Engineer: The target is a response regulator receiver protein from Alphaproteobacteria, possibly a single domain of it.

Target sequence: MGRALRIAVVVEDDRAVRDLAAAILEETDLQVVEVESGEEALYHLKQHAEEVELVFTDVRLPCLFDGVDLARAISTRWPWIKVVVTSGAPGDRLNHLPTSATYLPKPWSALDVLIAAERAGQAL

Starting nanobody, numbered sequentially along the chain: QVQLVESGGGLVQPGRSLRLSCAASGYTDSDDIWAWYRQAPGKQRELVASIDSDGYAKYADSVKGRFTISRDNGKNTVYLQMNSLKPEDTAVYYCNVILGDYWGQGTQVTVSS

Co-folded model of the target and the binder:
Amino acid sequence: MGRALRIAVVVEDDRAVRDLAAAILEETDLQVVEVESGEEALYHLKQHAEEVELVFTDVRLPCLFDGVDLARAISTRWPWIKVVVTSGAPGDRLNHLPTSATYLPKPWSALDVLIAAERAGQAL
Amino acid sequence: QVQLVESGGGLVQPGRSLRLSCAASGYTDSDDIWAWYRQAPGKQRELVASIDSDGYAKYADSVKGRFTISRDNGKNTVYLQMNSLKPEDTAVYYCNVILGDYWGQGTQVTVSS
């Protein structure tokens, strides 16, 4: 029965985008945790990674540890966690994503988010 | 045993330079991200600069253009060149390897007029 601690961590500094991504993912069976920075996400993962199924992160974040850094850390340390990385400005940083991360360009629809979240687990 | 050792801190006048070093022993993960943090008295520890395994460097806005992080591939060492130092840069500076989660003991930098 009901111990479904399958967590999605949404990492986004823009409140409107963060709220929208969280609302979309809450339509699934995932419990959503919202954070505003890569450092806050990393802190959460260090405490709770066994409960996290998905990280949905923007590339650009307010502090130094950006979404690409976060994706690389997850790939190395918590490889079972699915990672979706989203950006409106692709730039050179995307060349540094781990192959296991799924890229979702902005603008995205609710369906785009849900498909990316499903497919992240299949990308190895 | 893993040990990160910072060096190069000290007391300097505003506008001068210091170069910090951080050498690791017992830790050799070349894919890790190195970071410098600082903590001023009564404040939270803040990330100052980071450098990943590809050499991509990032800086806090407060130090951008003045500080340079670099990494010596062969020496398991990271450096922080601090130019144009200001009193606001006064803090204990810590190095850290992010994935390994190891920290140095810190080195004091004091910028005093």

Analyst: All structures and binding outcomes here are computed predictions, and none is a measurement.

Engineer: The first trial changes the binder's aspartate 54 to tyrosine. In CDR2, Asp54 forms a salt bridge with target Arg72 and hydrogen-bonds to target His96. Is the mutation harmful or helpful?

Analyst: Neither, apparently, in the predictions. Tyr54 gives up those interactions and lies against Arg72, as binder Asp52 now does too. Packing may offset the lost charge pair. The starting design remains the reference, the best so far.

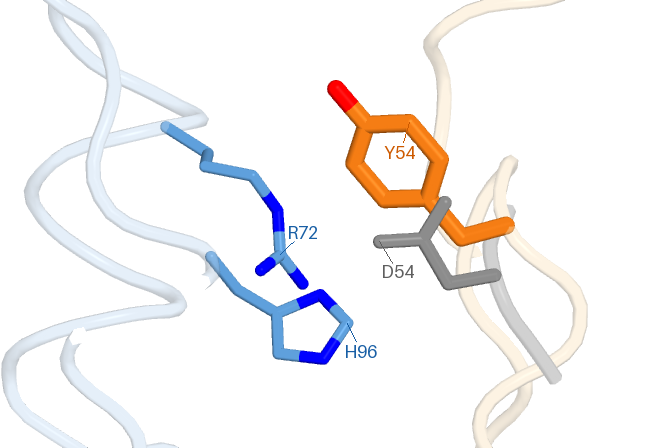
Aspartate 54 to tyrosine beside target Arg72 and His96, with the old side chain gray, the new one orange and target residues blue. Here and below, any dashes link polar atoms that lie close in one sampled model; the discussion ignores those that don't recur across predictions.

Engineer: In CDR3, Gly100 only grazes target Arg77. What is your verdict on glycine 100 to aspartate: a help, a hindrance, or neither?

Analyst: Neither, really, as modelled, so it is not kept. Asp100 makes a salt bridge with Arg77, but binder Leu99 loses its backbone hydrogen bond to that arginine, which may cancel the gain.

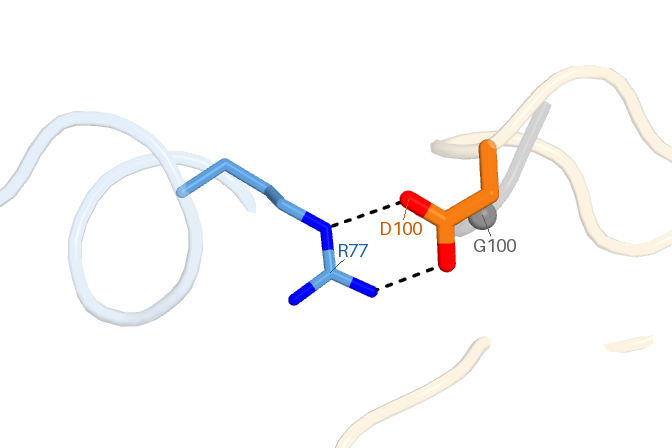
Glycine 100 to aspartate, with target Arg77.

Engineer: Ser50 in CDR2 just brushes target Leu64. Is serine 50 to tyrosine harmful or helpful to the complex?

Analyst: Roughly neutral by prediction, and the reference stands. The ring reaches target Leu64, Phe65 and Asp69, hydrogen-bonding to the last. However, binder Asp52 loses its salt bridge to target Arg93, and binder Ser53 its hydrogen bond to target Arg72. The extra bulk seems to trade contacts.

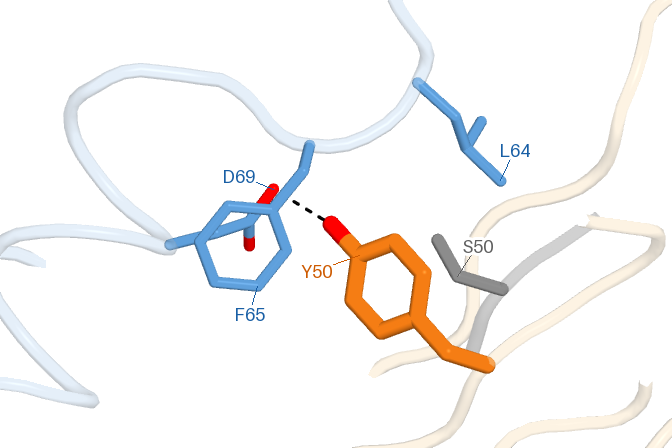
Serine 50 to tyrosine, with target Leu64, Phe65 and Asp69.

Engineer: Next come serine 53 to isoleucine, tyrosine 56 to glutamate and leucine 99 to methionine. Ser53 bonds to target Arg72, Tyr56 rests on target Arg93, and Leu99 meets the target's Ala73, Thr76 and Arg77. Do these mutations strengthen or weaken the complex?

Analyst: They are predicted to weaken it and are dropped. The binder has no reliable placement, so there are no new contacts to read. Losing a hydroxyl, an aromatic ring or a branched side chain could each matter.

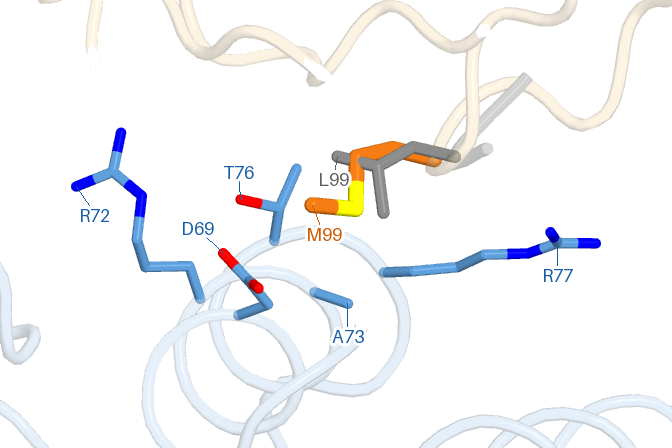
Leucine 99 to methionine, with target Asp69, Arg72, Ala73, Thr76 and Arg77.

Engineer: Ile98 in CDR3 sits against target Phe65. Is isoleucine 98 to arginine harmful or helpful?

Analyst: Helpful, the predictions suggest, and this becomes the reference. Arg98 keeps the Phe65 contact, adds a salt bridge to target Glu39 and hydrogen-bonds through its backbone to target Lys46. Arginine probably suits the spot because its hydrocarbon stem can cover the ring while its charged tip reaches the acid. The gain comes despite binder Asp52 and Asp101 losing their salt bridges to target Arg93 and Lys46.

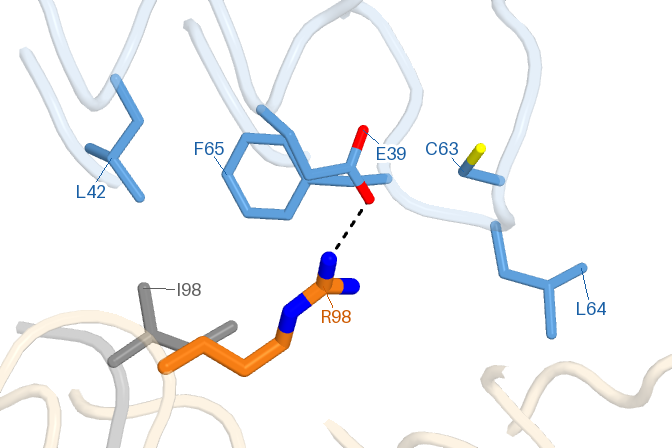
Isoleucine 98 to arginine, with target Glu39, Leu42, Cys63, Leu64 and Phe65.

Engineer: What is your verdict on aspartate 54 to asparagine, tyrosine 56 to valine and arginine 98 to asparagine? Asp54 pairs with target Arg72, Tyr56 touches target Arg93 and His96, and Arg98 holds the Glu39 bridge.

Analyst: A large predicted hindrance, so we keep the reference. No dependable binding arrangement emerges. Asparagine cannot form the salt bridges and valine has less reach than tyrosine, but the trial cannot apportion the blame.

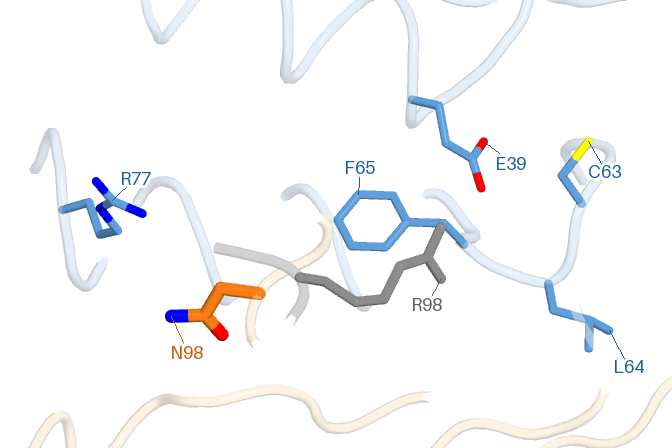
Arginine 98 to asparagine, overlaid on the earlier design's pose, with target Glu39, Cys63, Leu64, Phe65 and Arg77.

Engineer: In CDR1, Asp31 touches target Thr76, and Ile33 lies against target Phe65 and Asp69. Are aspartate 31 to alanine and isoleucine 33 to serine harmful or helpful to the complex?

Analyst: Very harmful, as computed, and neither is kept. The binder's position becomes uncertain. A small polar serine plausibly leaves Phe65 poorly covered, though removing the aspartate may also contribute.

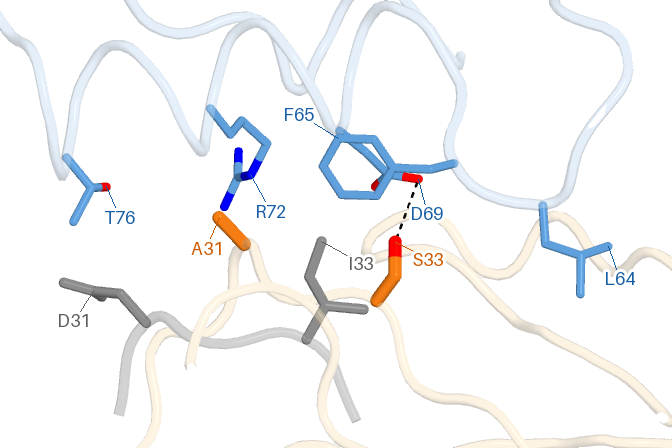
Isoleucine 33 to serine and aspartate 31 to alanine, with target Leu64, Phe65, Asp69, Arg72 and Thr76.

Engineer: Take aspartate 52 to glutamine, tyrosine 56 to glutamate and aspartate 101 to histidine. Asp52 now pairs with target Arg72 but lies near the like-charged target Asp69. Tyr56 rests on target Arg93 and His96, and Asp101 hardly reaches target Lys46. Do they strengthen or weaken the complex?

Analyst: They weaken it greatly in the predictions, leaving no trustworthy pose, and the reference holds. Any relief of repulsion at position 52 may be outweighed by losing its salt bridge or the Tyr56 ring.

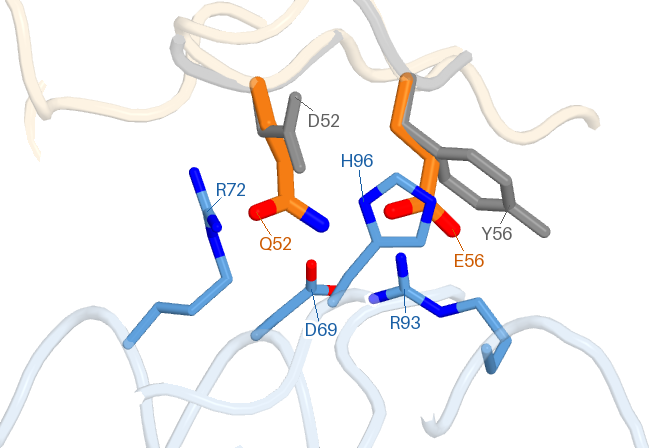
Tyrosine 56 to glutamate and aspartate 52 to glutamine, overlaid on the earlier design's pose, with target Asp69, Arg72, Arg93 and His96.

Engineer: Leu99 nestles among the target's Leu42, Ala73 and Arg77, with backbone bonds to Lys46 and Arg77, while binder Asp101 skims Lys46. Are leucine 99 to valine and aspartate 101 to valine harmful or helpful?

Analyst: Strongly harmful, apparently: the predicted complex is too uncertain to interpret, and both are discarded. Valine may be too short to fill the space at 99, but the mutation at 101 is not ruled out.

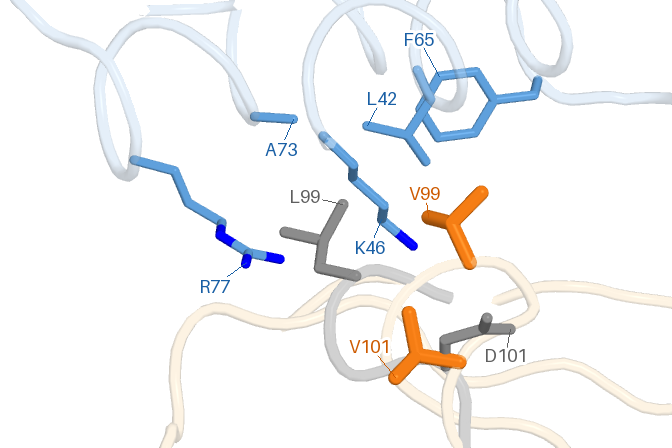
Leucine 99 to valine and aspartate 101 to valine, overlaid on the earlier design's pose, with target Leu42, Lys46, Phe65, Ala73 and Arg77.

Engineer: Glycine 100 to aspartate comes up again, now alongside Arg98. The glycine still only grazes target Arg77. A help, a hindrance, or neither?

Analyst: A large predicted help, giving a new reference. As before, Asp100 bridges to Arg77 and binder Leu99 loses its backbone bond there. This time binder Asp52 regains target Arg93, and Arg98 bonds to the backbone of target Leu64 as binder Lys58 lets go of it. Only Arg98 distinguishes this from the neutral trial, so it may position the loop to benefit from the aspartate.

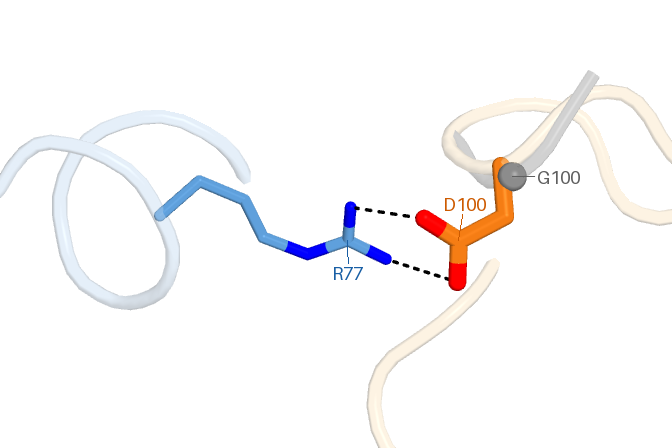
Glycine 100 to aspartate in the Arg98 design, with target Arg77.

Engineer: Now isoleucine 33 to valine, aspartate 54 to tyrosine and leucine 99 to isoleucine. Ile33 touches target Phe65 and Asp69, Asp54 pairs with target Arg72, and Leu99 contacts the target's Leu42, Lys46, Phe65, Ala73 and Arg77. Harmful or helpful to the complex?

Analyst: Helpful, as modelled, and all three join the reference. Val33 keeps the same partners, and Ile99 keeps all but Leu42. Tyr54 hydrogen-bonds to Arg72 and lies against it and target His96, while binder Asp31 takes over the Arg72 salt bridge. That handover may let the ring add packing without sacrificing a charge pair. Tyr54 was neutral alone, though, and no single mutation can take the credit.

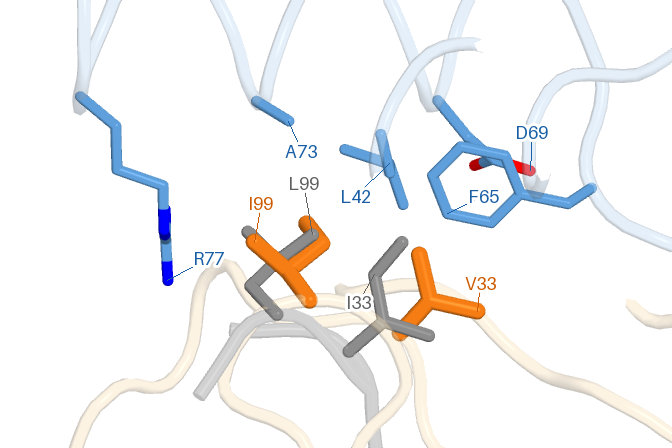
Leucine 99 to isoleucine and isoleucine 33 to valine, with target Leu42, Phe65, Asp69, Ala73 and Arg77.

Engineer: Do tyrosine 56 to leucine, isoleucine 99 to methionine and aspartate 100 to glutamate strengthen or weaken the complex? Tyr56 leans on target Arg93, Ile99 sits among target Phe65, Ala73 and Arg77, and Asp100 pairs with that arginine.

Analyst: They are expected to weaken it sharply and are not adopted. The binder finds no convincing position. The mutations look conservative, so shape and length may matter here beyond charge and hydrophobicity. Every replacement of Tyr56 has fared badly, though always in company with other mutations.

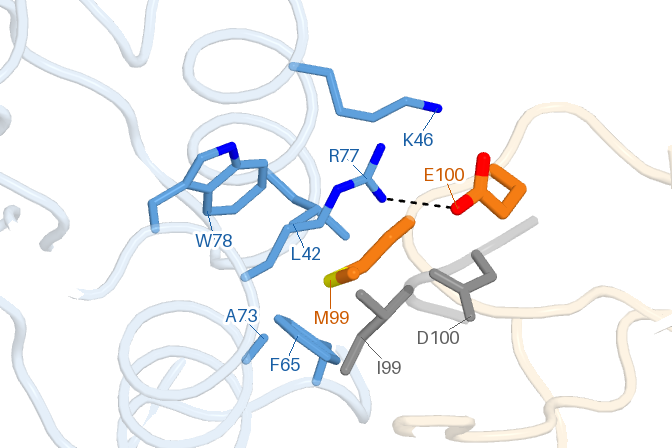
Isoleucine 99 to methionine and aspartate 100 to glutamate, with target Leu42, Lys46, Phe65, Ala73, Arg77 and Trp78.

Engineer: Asp52, Arg98 and Asp100 form salt bridges with the target's Arg93, Glu39 and Arg77, respectively. Are aspartate 52 to serine, arginine 98 to methionine and aspartate 100 to glycine harmful or helpful?

Analyst: Harmful, going by the predictions, so the reference stays. Ser52 merely brushes target Asp69, and Gly100 has no lasting contact. Met98 lies against target Glu39, Leu64 and Phe65, but lacks arginine's hydrogen bonds to the backbone of target Cys63 and Leu64. Packing apparently cannot replace the lost polar interactions.

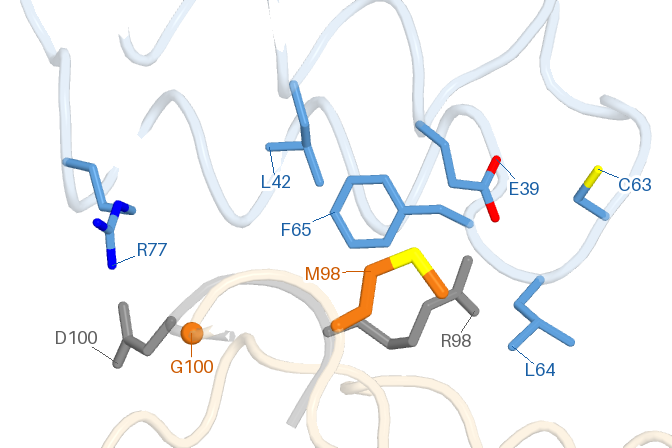
Arginine 98 to methionine and aspartate 100 to glycine, with target Glu39, Leu42, Cys63, Leu64, Phe65 and Arg77.

Engineer: What is your verdict on aspartate 29 to asparagine with aspartate 100 to proline? Asp29 in CDR1 has no consistent partner, and Asp100 pairs with target Arg77.

Analyst: A major hindrance, as computed, with no credible docking, so both are dropped. Proline is the likelier cause, since it removes the charge and constrains the loop's backbone, but it is not tested alone.

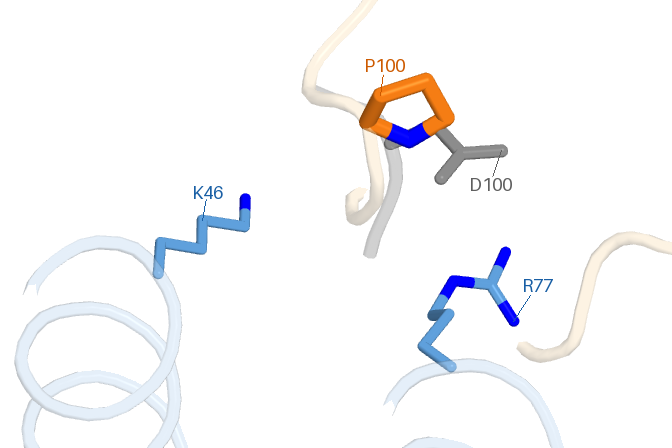
Aspartate 100 to proline, overlaid on the earlier design's pose, with target Lys46 and Arg77.

Engineer: Are aspartate 29 to tyrosine and serine 53 to arginine harmful or helpful to the complex? Asp29 has no regular contact, and Ser53 only skims target Arg72.

Analyst: Neither; the prediction is roughly neutral, and the reference is unchanged. Tyr29 also finds no stable partner. Arg53 puts positive charge near Arg72 without evident cost, perhaps because its flexible tip can turn toward solvent.

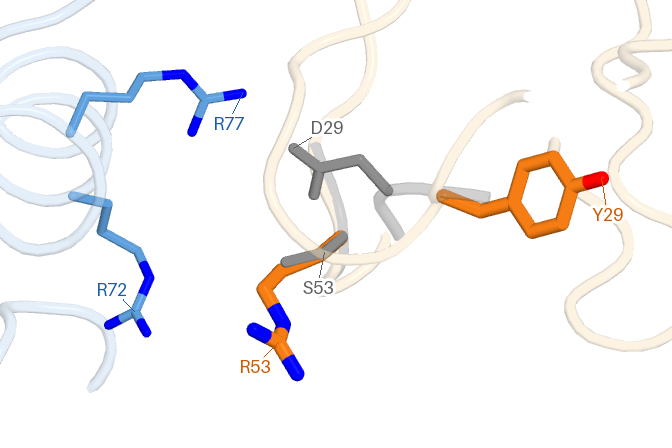
Serine 53 to arginine and aspartate 29 to tyrosine, with target Arg72 and Arg77.

Engineer: Tyr27 in CDR1 lightly touches target Arg77. Lys58 in CDR2 lies against target Leu64 and bridges to target Asp66 and Asp69, near the like-charged Arg93. Do tyrosine 27 to leucine and lysine 58 to arginine strengthen or weaken the complex?

Analyst: They strengthen it in the predictions, and both enter the reference. Leu27 makes no persistent contact. Arg58 keeps the salt bridges and adds a hydrogen bond to the Leu64 backbone. Its broad guanidinium group may serve these neighbouring acceptors better than lysine's amine, though an indirect effect of Leu27 remains possible.

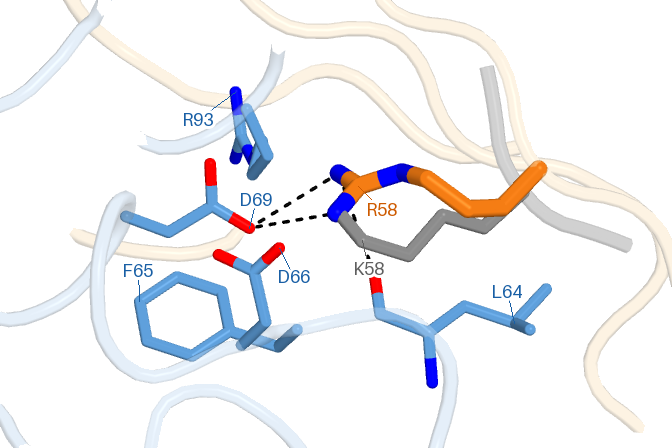
Lysine 58 to arginine, with target Leu64, Phe65, Asp66, Asp69 and Arg93.

Engineer: Which design is best overall?

Analyst: That one, carrying Leu27, Val33, Tyr54, Arg58, Arg98, Ile99 and Asp100. It is predicted to bind far better than the start, with a confidently modelled interface.

Final sequence: QVQLVESGGGLVQPGRSLRLSCAASGLTDSDDVWAWYRQAPGKQRELVASIDSYGYARYADSVKGRFTISRDNGKNTVYLQMNSLKPEDTAVYYCNVRIDDYWGQGTQVTVSS

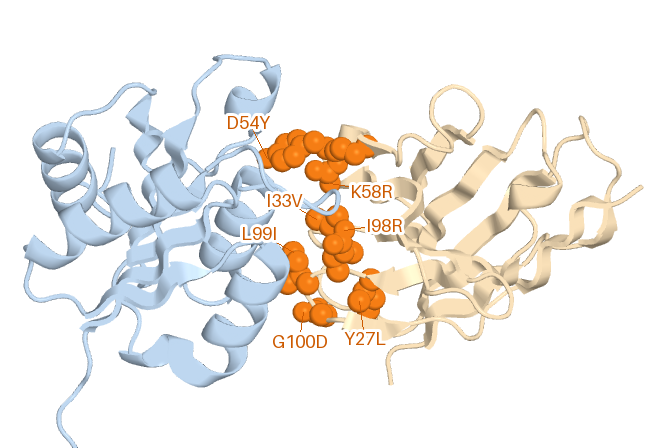
The whole final complex, with the target pale blue, the binder pale orange and side chains that differ from the start as orange spheres.

Engineer: So what does this target want from a binder?

Analyst: The predictions favor hydrophobic cover for the target's Leu64 and Phe65, surrounded by matched charges. Binder Leu47 in the framework, Val33 and Ile99 supply that cover, with Ile99 also reaching toward target Leu42 and Ala73. Arginine suits binder position 98, facing target Glu39, and position 58, facing target Asp66 and Asp69. Both also bond to the backbone of the target's Leu64 loop.

The target's arginines favor acids and aromatic rings. In the final model, binder Asp100, Asp29 and Asp32 pair with Arg77, Asp31 and Tyr54 engage Arg72, and Asp52 and Tyr56 meet Arg93. The clearest single gains are Arg98 and, once it is present, Asp100.

The predictions disfavor combinations that strip the charges at binder positions 52, 98 and 100, replace Tyr56, or introduce serine at 33, valine or methionine at 99, or proline or glutamate at 100. Those warnings come from grouped mutations, so each is tentative on its own.